# Design review: a helical minibinder against ribosomal protein bS16

A tyrosine on a β-strand sat at the heart of the site, with hydrophobic side chains and a pair of arginines nearby. The target was small ribosomal subunit protein bS16 from Planctomycetota, and the binder was a 79-residue miniprotein. All structures and binding outcomes here were predicted by computer, and none was measured.

Target sequence: MVKIRLMRIGKKNRPSFRIGAFDIRSQRDGKCLENLGQYDVLEKNAEKQIVLHKERILHWLRKGAQPTETVALILKKHGVTLKPAAAAAPKAKEAAPAPPAEAPKPA

Starting design: PNSEEYIKKQIKEVKKLLKELKEKVKKSDKNREVVENGIENIELILQEAIERAEEDAEEAIEMLEDLKVLIKRLFKRLQ

The two are predicted to dock like this:
């Protein structure tokens, strides 16, 4: 089983974290299977304090990797979620798409 | 010393420091957005540390010490 969690990196006076995929059976050194992002609280650009490798994260999620509760919140906040395709079971062929339900903008 | 009791004390200290940082950032125009985002990220890491305490108390303690270092660094950015 693969888990997506934070790991400590960096130095005593400059702490930093990584989001990574981990095999829960590997107890040796907590070997990181893949680096999925960076978590640097001290980054001066707020947008770069957390960097997510979104396509790689989705890849692991599709394979059944389980994020921690904290990682799941981070992913939701940044729009990284598994959206099932709008599967219209049982379709012989693509039905005509329903028009989008957009609220008309009053003038 | 009881590691569970020590961890609870460290969590309380981190939460106290975060409250103080939140109050200071509201009074500062310097680096407000960066520090506010840092606070939110620290709160998330705190949650991860609490979860890790169930499995590895020593790692949780190290994460909590990291958070105190980070909070002190964010205080300096408001000065």
């Amino acid at each position: 089983m693969v888990k997506i969690r934070l790991m400590r990196i960096g130095k005593k006076n400059r702490p930093s974290f990584r989001i990574g995929a981990f095999d829960i059976r590997s107890q040796r050194d907590g070997k990181c299977l893949e680096n999925l992002g960076q978590y640097d609280v001290l980054e001066k650009n707020a947008e770069k304090q957390i960097v997510l490798h979104k396509e790689r994260i989705l890849h692991w999620l599709r394979k059944g990797a389980q994020p921690t509760e904290t990682v799941a919140l981070i992913l939701k906040k940044h729009g990284v979620t598994l959206k099932p395709a709008a599967a219209a079971a049982p379709k012989a062929k693509e039905a005509a798409p329903a028009p989008p339900a957009e609220a008309p903008k009053p003038a | 010393p009881n590691s569970e009791e020590y961890i609870k004390k460290q969590i309380k200290e981190v939460k106290k420091l975060l409250k103080e940082l939140k109050e200071k950032v509201k009074k500062s125009d310097k680096n407000r957005e960066v520090v506010e985002n840092g606070i939110e990220n620290i709160e998330l890491i705190l949650q991860e540390a609490i979860e890790r305490a169930e499995e590895d108390a020593e790692e949780a303690i190290e994460m909590l010490e990291d958070l105190k270092v980070l909070i002190k660094r964010l205080f300096k950015r408001l000065q």

The binder's second helix ran across target Gln49, Tyr39, Phe17 and Thr70. Its third helix met target Arg8, Pro15, Val41 and Leu42. Each mutant was made from the best design so far.

## L44F + E62K

Binder Leu44, in helix 2, rested against target Thr70 and Ile74, while binder Glu62, in helix 3, formed a salt bridge with target Arg8. The predicted effect of L44F + E62K on binding was favorable, and both substitutions were carried forward.

Phe44 kept the leucine's contacts and also reached target Lys77. Lys62 put a positive charge beside target Arg8, but binder Glu59 switched its salt bridge from target Arg5 to Arg8. The broader ring may have supplied the gain while that switch cushioned the charge reversal, though neither substitution was tested alone.

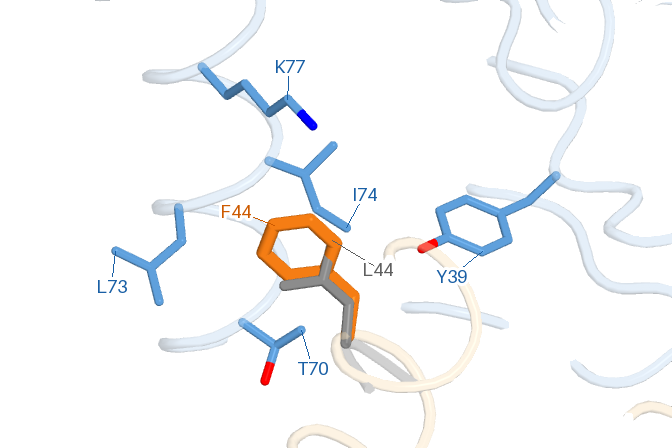
L44F, with the old side chain in gray, the new one in orange, and target residues including Thr70, Ile74 and Lys77 in blue. The close-ups each come from a single predicted structure, whose polar contacts are dashed; the text follows the consensus of the predictions, so the two can differ.

## G38P + F44I

Binder Gly38, in helix 2, made a backbone hydrogen bond to target Gln49, and binder Phe44 covered target Thr70, Ile74 and Lys77. The computed outcome was a loss of binding, so the pair was dropped.

Pro38 only grazed target Val41 and Gln49, and Ile44 fell short of target Lys77. Binder Val34 and Asn37 also lost hydrogen bonds to the target. Proline may have distorted the helix, and the smaller isoleucine may have added to the cost.

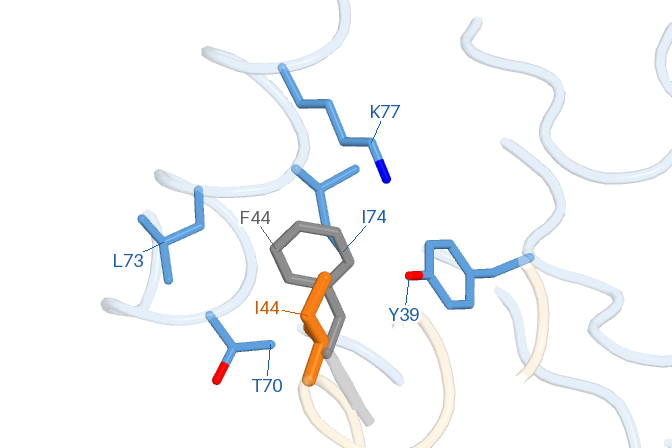
F44I beside target Thr70, Ile74 and Lys77.

## R52S + L74Y

Binder Arg52, in helix 2, lay against target Arg5 and hydrogen-bonded to the backbone of target Leu6. Binder Leu74, in helix 3, touched target Leu42. In predicted binding, the best design so far held a large advantage over this mutant.

Ser52 made no lasting contact, and Tyr74 merely brushed target Val41. The arginine's reach and backbone bond may have outweighed its charge repulsion, although the tyrosine could also have been responsible.

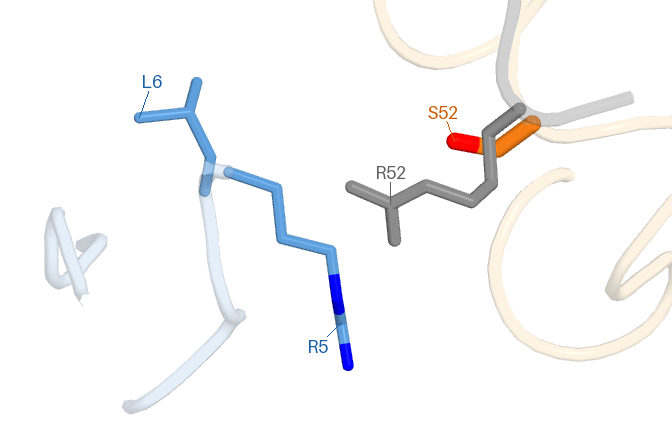
R52S near target Arg5 and Leu6.

## I45M + R52L

Binder Ile45, in helix 2, sat on target Phe17 and Tyr39, and binder Arg52 met target Arg5 and Leu6. All told, this mutant was predicted to bind much more weakly and was set aside.

Met45 touched target Leu6 and Phe17 but left Tyr39, while Leu52 found no steady partner. A second large loss on replacing Arg52 strengthened the case for that residue without isolating it.

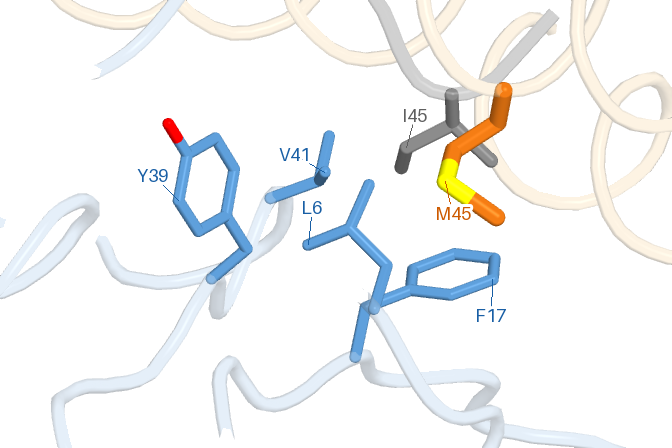
I45M among target Leu6, Phe17 and Tyr39.

## E51Q + L70F

Binder Glu51, in helix 2, lay near the like-charged target Glu69. Binder Leu70, in helix 3, nestled among target Pro15, Val41 and Leu42. The modelled effect on binding was strongly detrimental, and neither substitution was kept.

Gln51 hardly met the target. Phe70 added target Phe17, but binder Val34 and Asn37 lost their hydrogen bonds to target Gln49. The bulkier ring may have shifted the binder enough to loosen that end of helix 2.

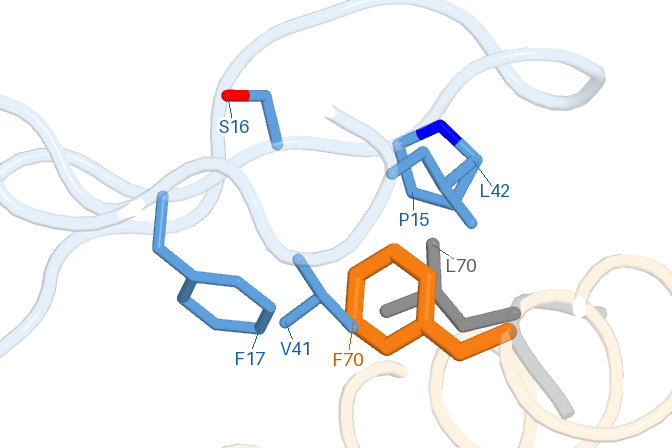
L70F among target Pro15, Phe17, Val41 and Leu42.

## G38K + E51M + E59A

Binder Gly38 bonded to target Gln49, binder Glu51 neighbored target Glu69, and binder Glu59, in helix 3, paired with target Arg8. The predicted outcome was a large loss of binding, and the mutant was discarded.

Lys38 hydrogen-bonded to target Gln49 and the backbone of target Val41 and Glu43, and Met51 leaned on target Glu69. However, Ala59 lost the salt bridge and binder Val34 lost its contacts. Removing the acid plausibly left binder Lys62 facing target Arg8 with less compensation.

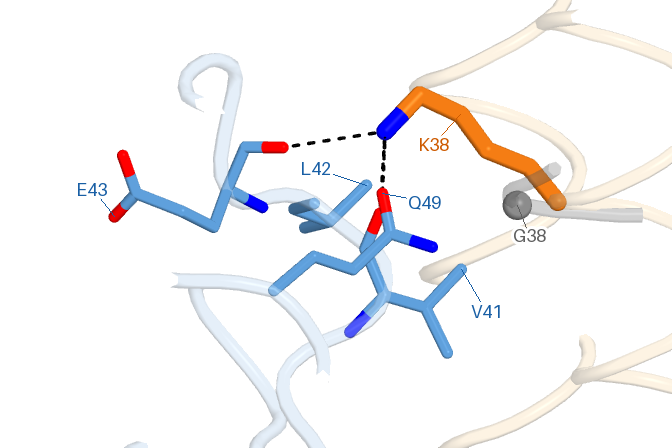
G38K beside target Val41, Glu43 and Gln49.

## E40M + N41Y + E59D

In helix 2, binder Glu40 formed a salt bridge with target Lys77, and binder Asn41 hydrogen-bonded to target Tyr39 and Gln49 while touching Ile50. Binder Glu59 paired with target Arg8. The comparison of computed binding favored the best design so far.

Met40 and Tyr41 kept their neighbors but gave up the polar bonds, whereas Asp59 preserved its salt bridge. The lost bonds, or a poor fit for the rigid ring, may explain the decline.

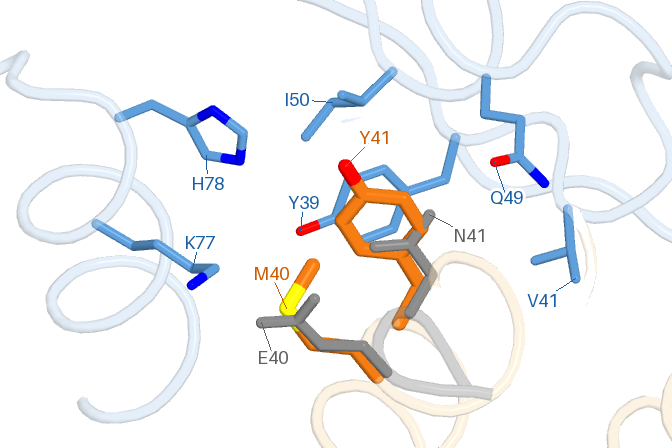
N41Y and E40M with target Tyr39, Gln49, Ile50 and Lys77.

## V34A + E36L + N41M

All three positions lay in helix 2. Binder Val34 touched target Lys44 and Gln49, binder Glu36 had no steady contact, and binder Asn41 bonded to target Tyr39 and Gln49. Overall, the mutant was predicted to bind more strongly and became the best design so far.

Met41 spread across target Tyr39, Asp40, Val41, Gln49 and Ile50, while Ala34 and Leu36 made no lasting contact. Binder Phe44 also gained target Leu73. A flexible hydrophobic chain probably filled the space by the tyrosine well enough to repay the lost hydrogen bonds, though the other substitutions may have contributed.

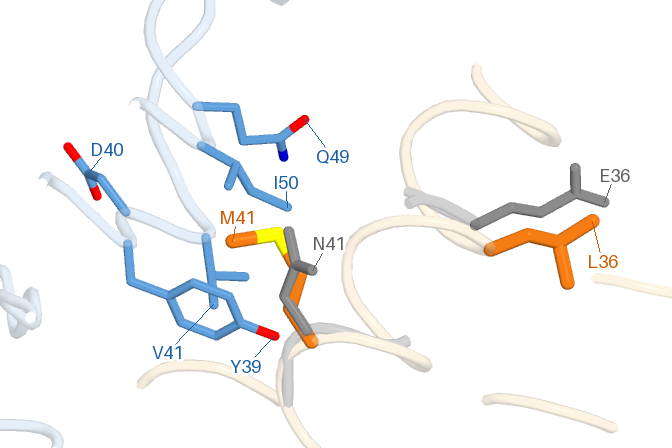
N41M and E36L, with target Tyr39, Asp40, Val41, Gln49 and Ile50.

## M41W + D66K + R77I

Binder Met41 occupied the patch around target Tyr39. In helix 3, binder Asp66 formed a salt bridge with target Arg8, and binder Arg77 bonded to the backbone of target Leu42. The effect on predicted binding was severely detrimental, and nothing was carried forward.

The binder could not be placed reliably on the target, so no contacts could explain the result. An oversized ring, added positive charge near target Arg8 and a missing backbone bond were all possible causes.

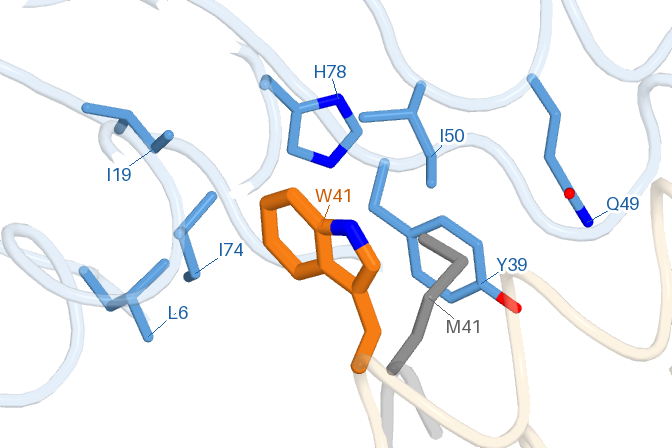
M41W with target residues including Tyr39, Ile50 and Ile74.

## M41Y + E59K

Binder Met41 touched target Tyr39 through Val41, along with Gln49 and Ile50, and binder Glu59 paired with target Arg8. The modelled outcome was a steep loss of binding, so both residues stayed.

Tyr41 reached toward target Ile74, Lys77 and His78, hydrogen-bonding to the last but leaving Asp40, Val41 and Gln49. Lys59 had no steady contact, and binder Glu48 lost its bond to target Leu6. The ring seemed to need a different space from methionine, and target Arg8 probably repelled the lysine.

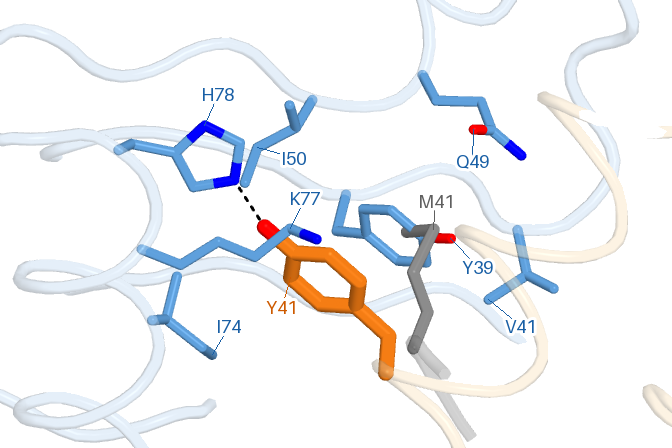
M41Y among target Tyr39, Ile50, Ile74, Lys77 and His78.

## E40Y + L70V

Binder Glu40 paired with target Lys77, and binder Leu70 touched target Pro15, Val41 and Leu42. Against the best design so far, predicted binding was about a tie, and the substitutions were not adopted.

Tyr40 lay against target Lys77 without a salt bridge, and Val70 kept the leucine's partners. Unless opposing effects cancelled, that bridge was dispensable and a smaller aliphatic residue sufficed at position 70.

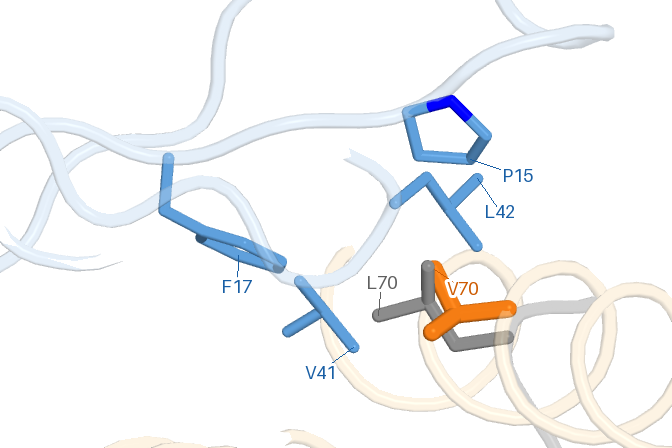
L70V beside target Pro15, Val41 and Leu42.

## G38Y + K62Q

Binder Gly38 now only skimmed target Val41, and binder Lys62 lay against target Arg8. Taken together, the substitutions were expected to weaken binding and were dropped.

Tyr38 rested on target Val41 and Gln49, and Gln62 hydrogen-bonded to target Arg8. However, binder Met41 lost target Asp40, and binder Glu59 moved from target Arg8 back to Arg5. The new contacts may have displaced more useful ones.

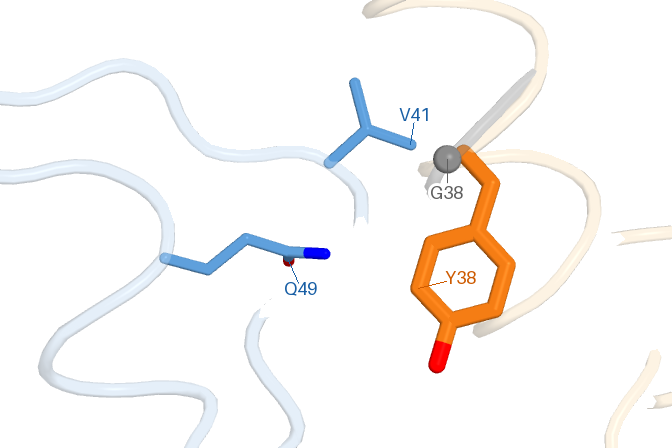
G38Y beside target Val41 and Gln49.

## G38S + L70P

Binder Gly38 had only a glancing contact with target Val41, while binder Leu70 met target Pro15, Val41 and Leu42. The computed effect on binding was detrimental, and the design stayed unchanged.

Ser38 hydrogen-bonded to target Gln49 and the backbone of target Val41, but Pro70 lost target Pro15. Proline within helix 3 was a likely liability, although serine could not be cleared.

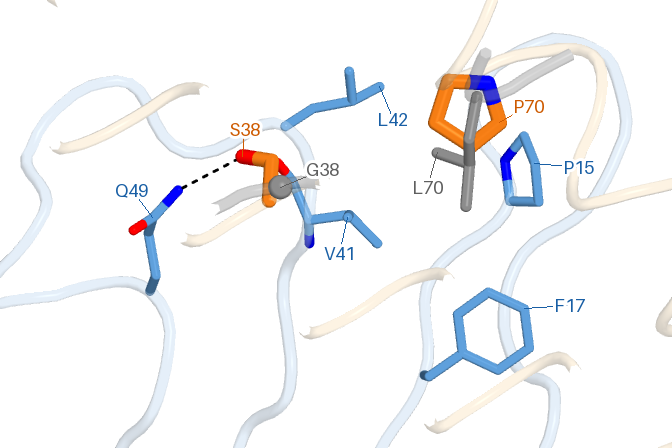
L70P and G38S with target Pro15, Val41, Leu42 and Gln49.

## G38F + E40Q

Binder Gly38 lay just within reach of target Val41, and binder Glu40 held its salt bridge to target Lys77. The predicted outcome was a loss of binding, and the mutant was not retained.

Phe38 settled on target Val41 and Gln49, and Gln40 hydrogen-bonded to target Lys77. As with tyrosine at position 38, binder Met41 lost target Asp40. Because an earlier mutant had tolerated losing the salt bridge, replacing glycine seemed the likelier cause.

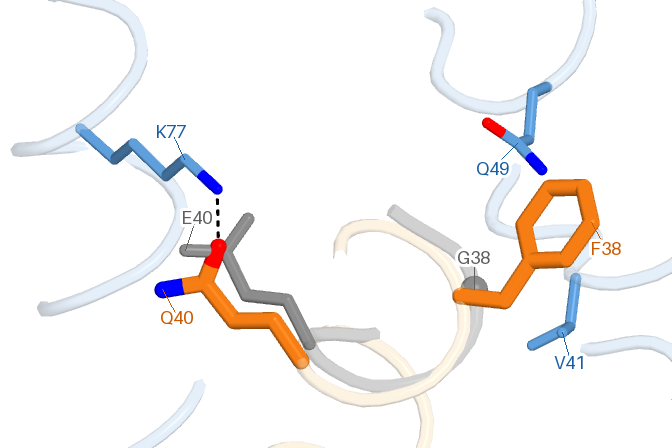
E40Q and G38F with target Val41, Gln49 and Lys77.

## M41L + F44Y + E51M

Binder Met41 covered the patch at target Tyr39, and binder Phe44 touched target Thr70, Leu73 and Ile74. Binder Glu51 by now lay against target Glu69 and hydrogen-bonded to target Thr70. The advantage in modelled binding went to the best design so far.

Leu41 lost target Asp40 and Gln49, Tyr44 lost target Leu73, and Met51 lost the hydrogen bond. Leucine's shorter reach may have mattered, but every substitution gave something up.

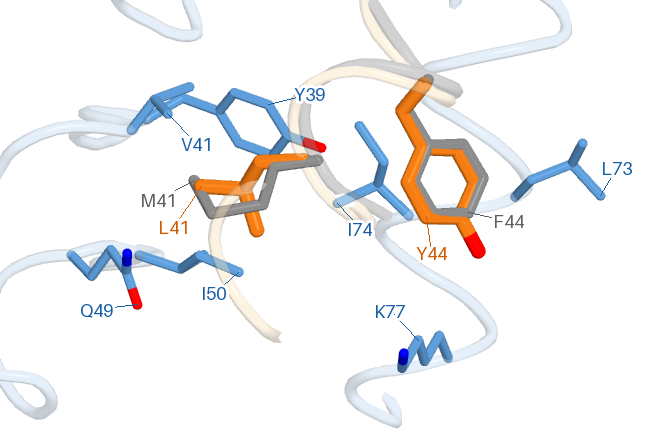
M41L and F44Y with target Tyr39, Gln49, Leu73 and Ile74.

## I7F + E33K

Neither binder Ile7, in helix 1, nor binder Glu33, in helix 2, had a steady target contact. All told, the mutant was predicted to bind more strongly, and both substitutions were kept.

Lys33 rested on target Ala46, and the backbone of binder Ala34 gained a hydrogen bond to target Gln49. Phe7 stayed out of the interface. Better seating of this end of helix 2 may have helped, as may altered packing within the binder.

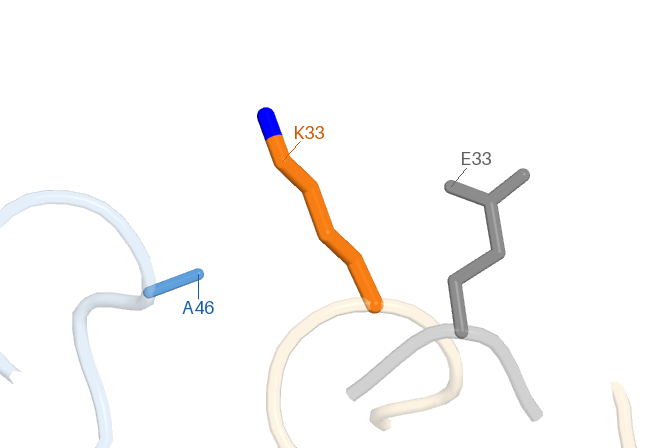
E33K beside target Ala46.

## The resulting design

The best design overall carried I7F + E33K + V34A + E36L + N41M + L44F + E62K. It was predicted to bind far better than the start, and its interface was modelled with confidence.

Final design: PNSEEYFKKQIKEVKKLLKELKEKVKKSDKNRKAVLNGIEMIEFILQEAIERAEEDAEEAIKMLEDLKVLIKRLFKRLQ

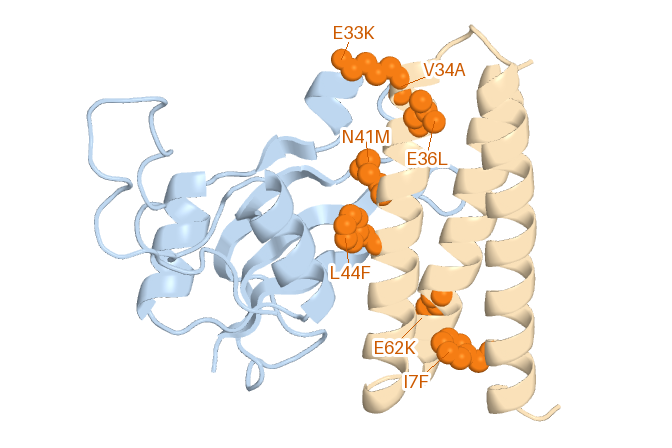
The final complex, with the target in pale blue, the binder in pale orange and side chains that differ from the start as orange spheres.

## What this target wanted

The predictions favored a hydrophobic center on helix 2: flexible methionine at binder position 41 beside target Tyr39, phenylalanine at 44 against target Thr70 and Ile74, and isoleucine at 45 over target Phe17 and Tyr39. On helix 3, leucine or valine at 70 suited target Pro15, Val41 and Leu42.

Around that center, the favored designs kept binder Glu48 and Arg52 bonded to the backbone of target Leu6, binder Glu51 near target Thr70, and binder Glu59 and Asp66 paired with target Arg8. Lysine at binder position 33 accompanied a gain, and position 40 appeared tolerant.

The predictions disfavored mutants with aromatic residues or leucine at binder position 41, phenylalanine or proline at 70, lysine at 59 or 66, or a replacement for Arg52. Every mutant that replaced binder Gly38 also fared worse, even when the new side chain added contacts. Since substitutions always came in groups, these preferences for individual positions remained inferences.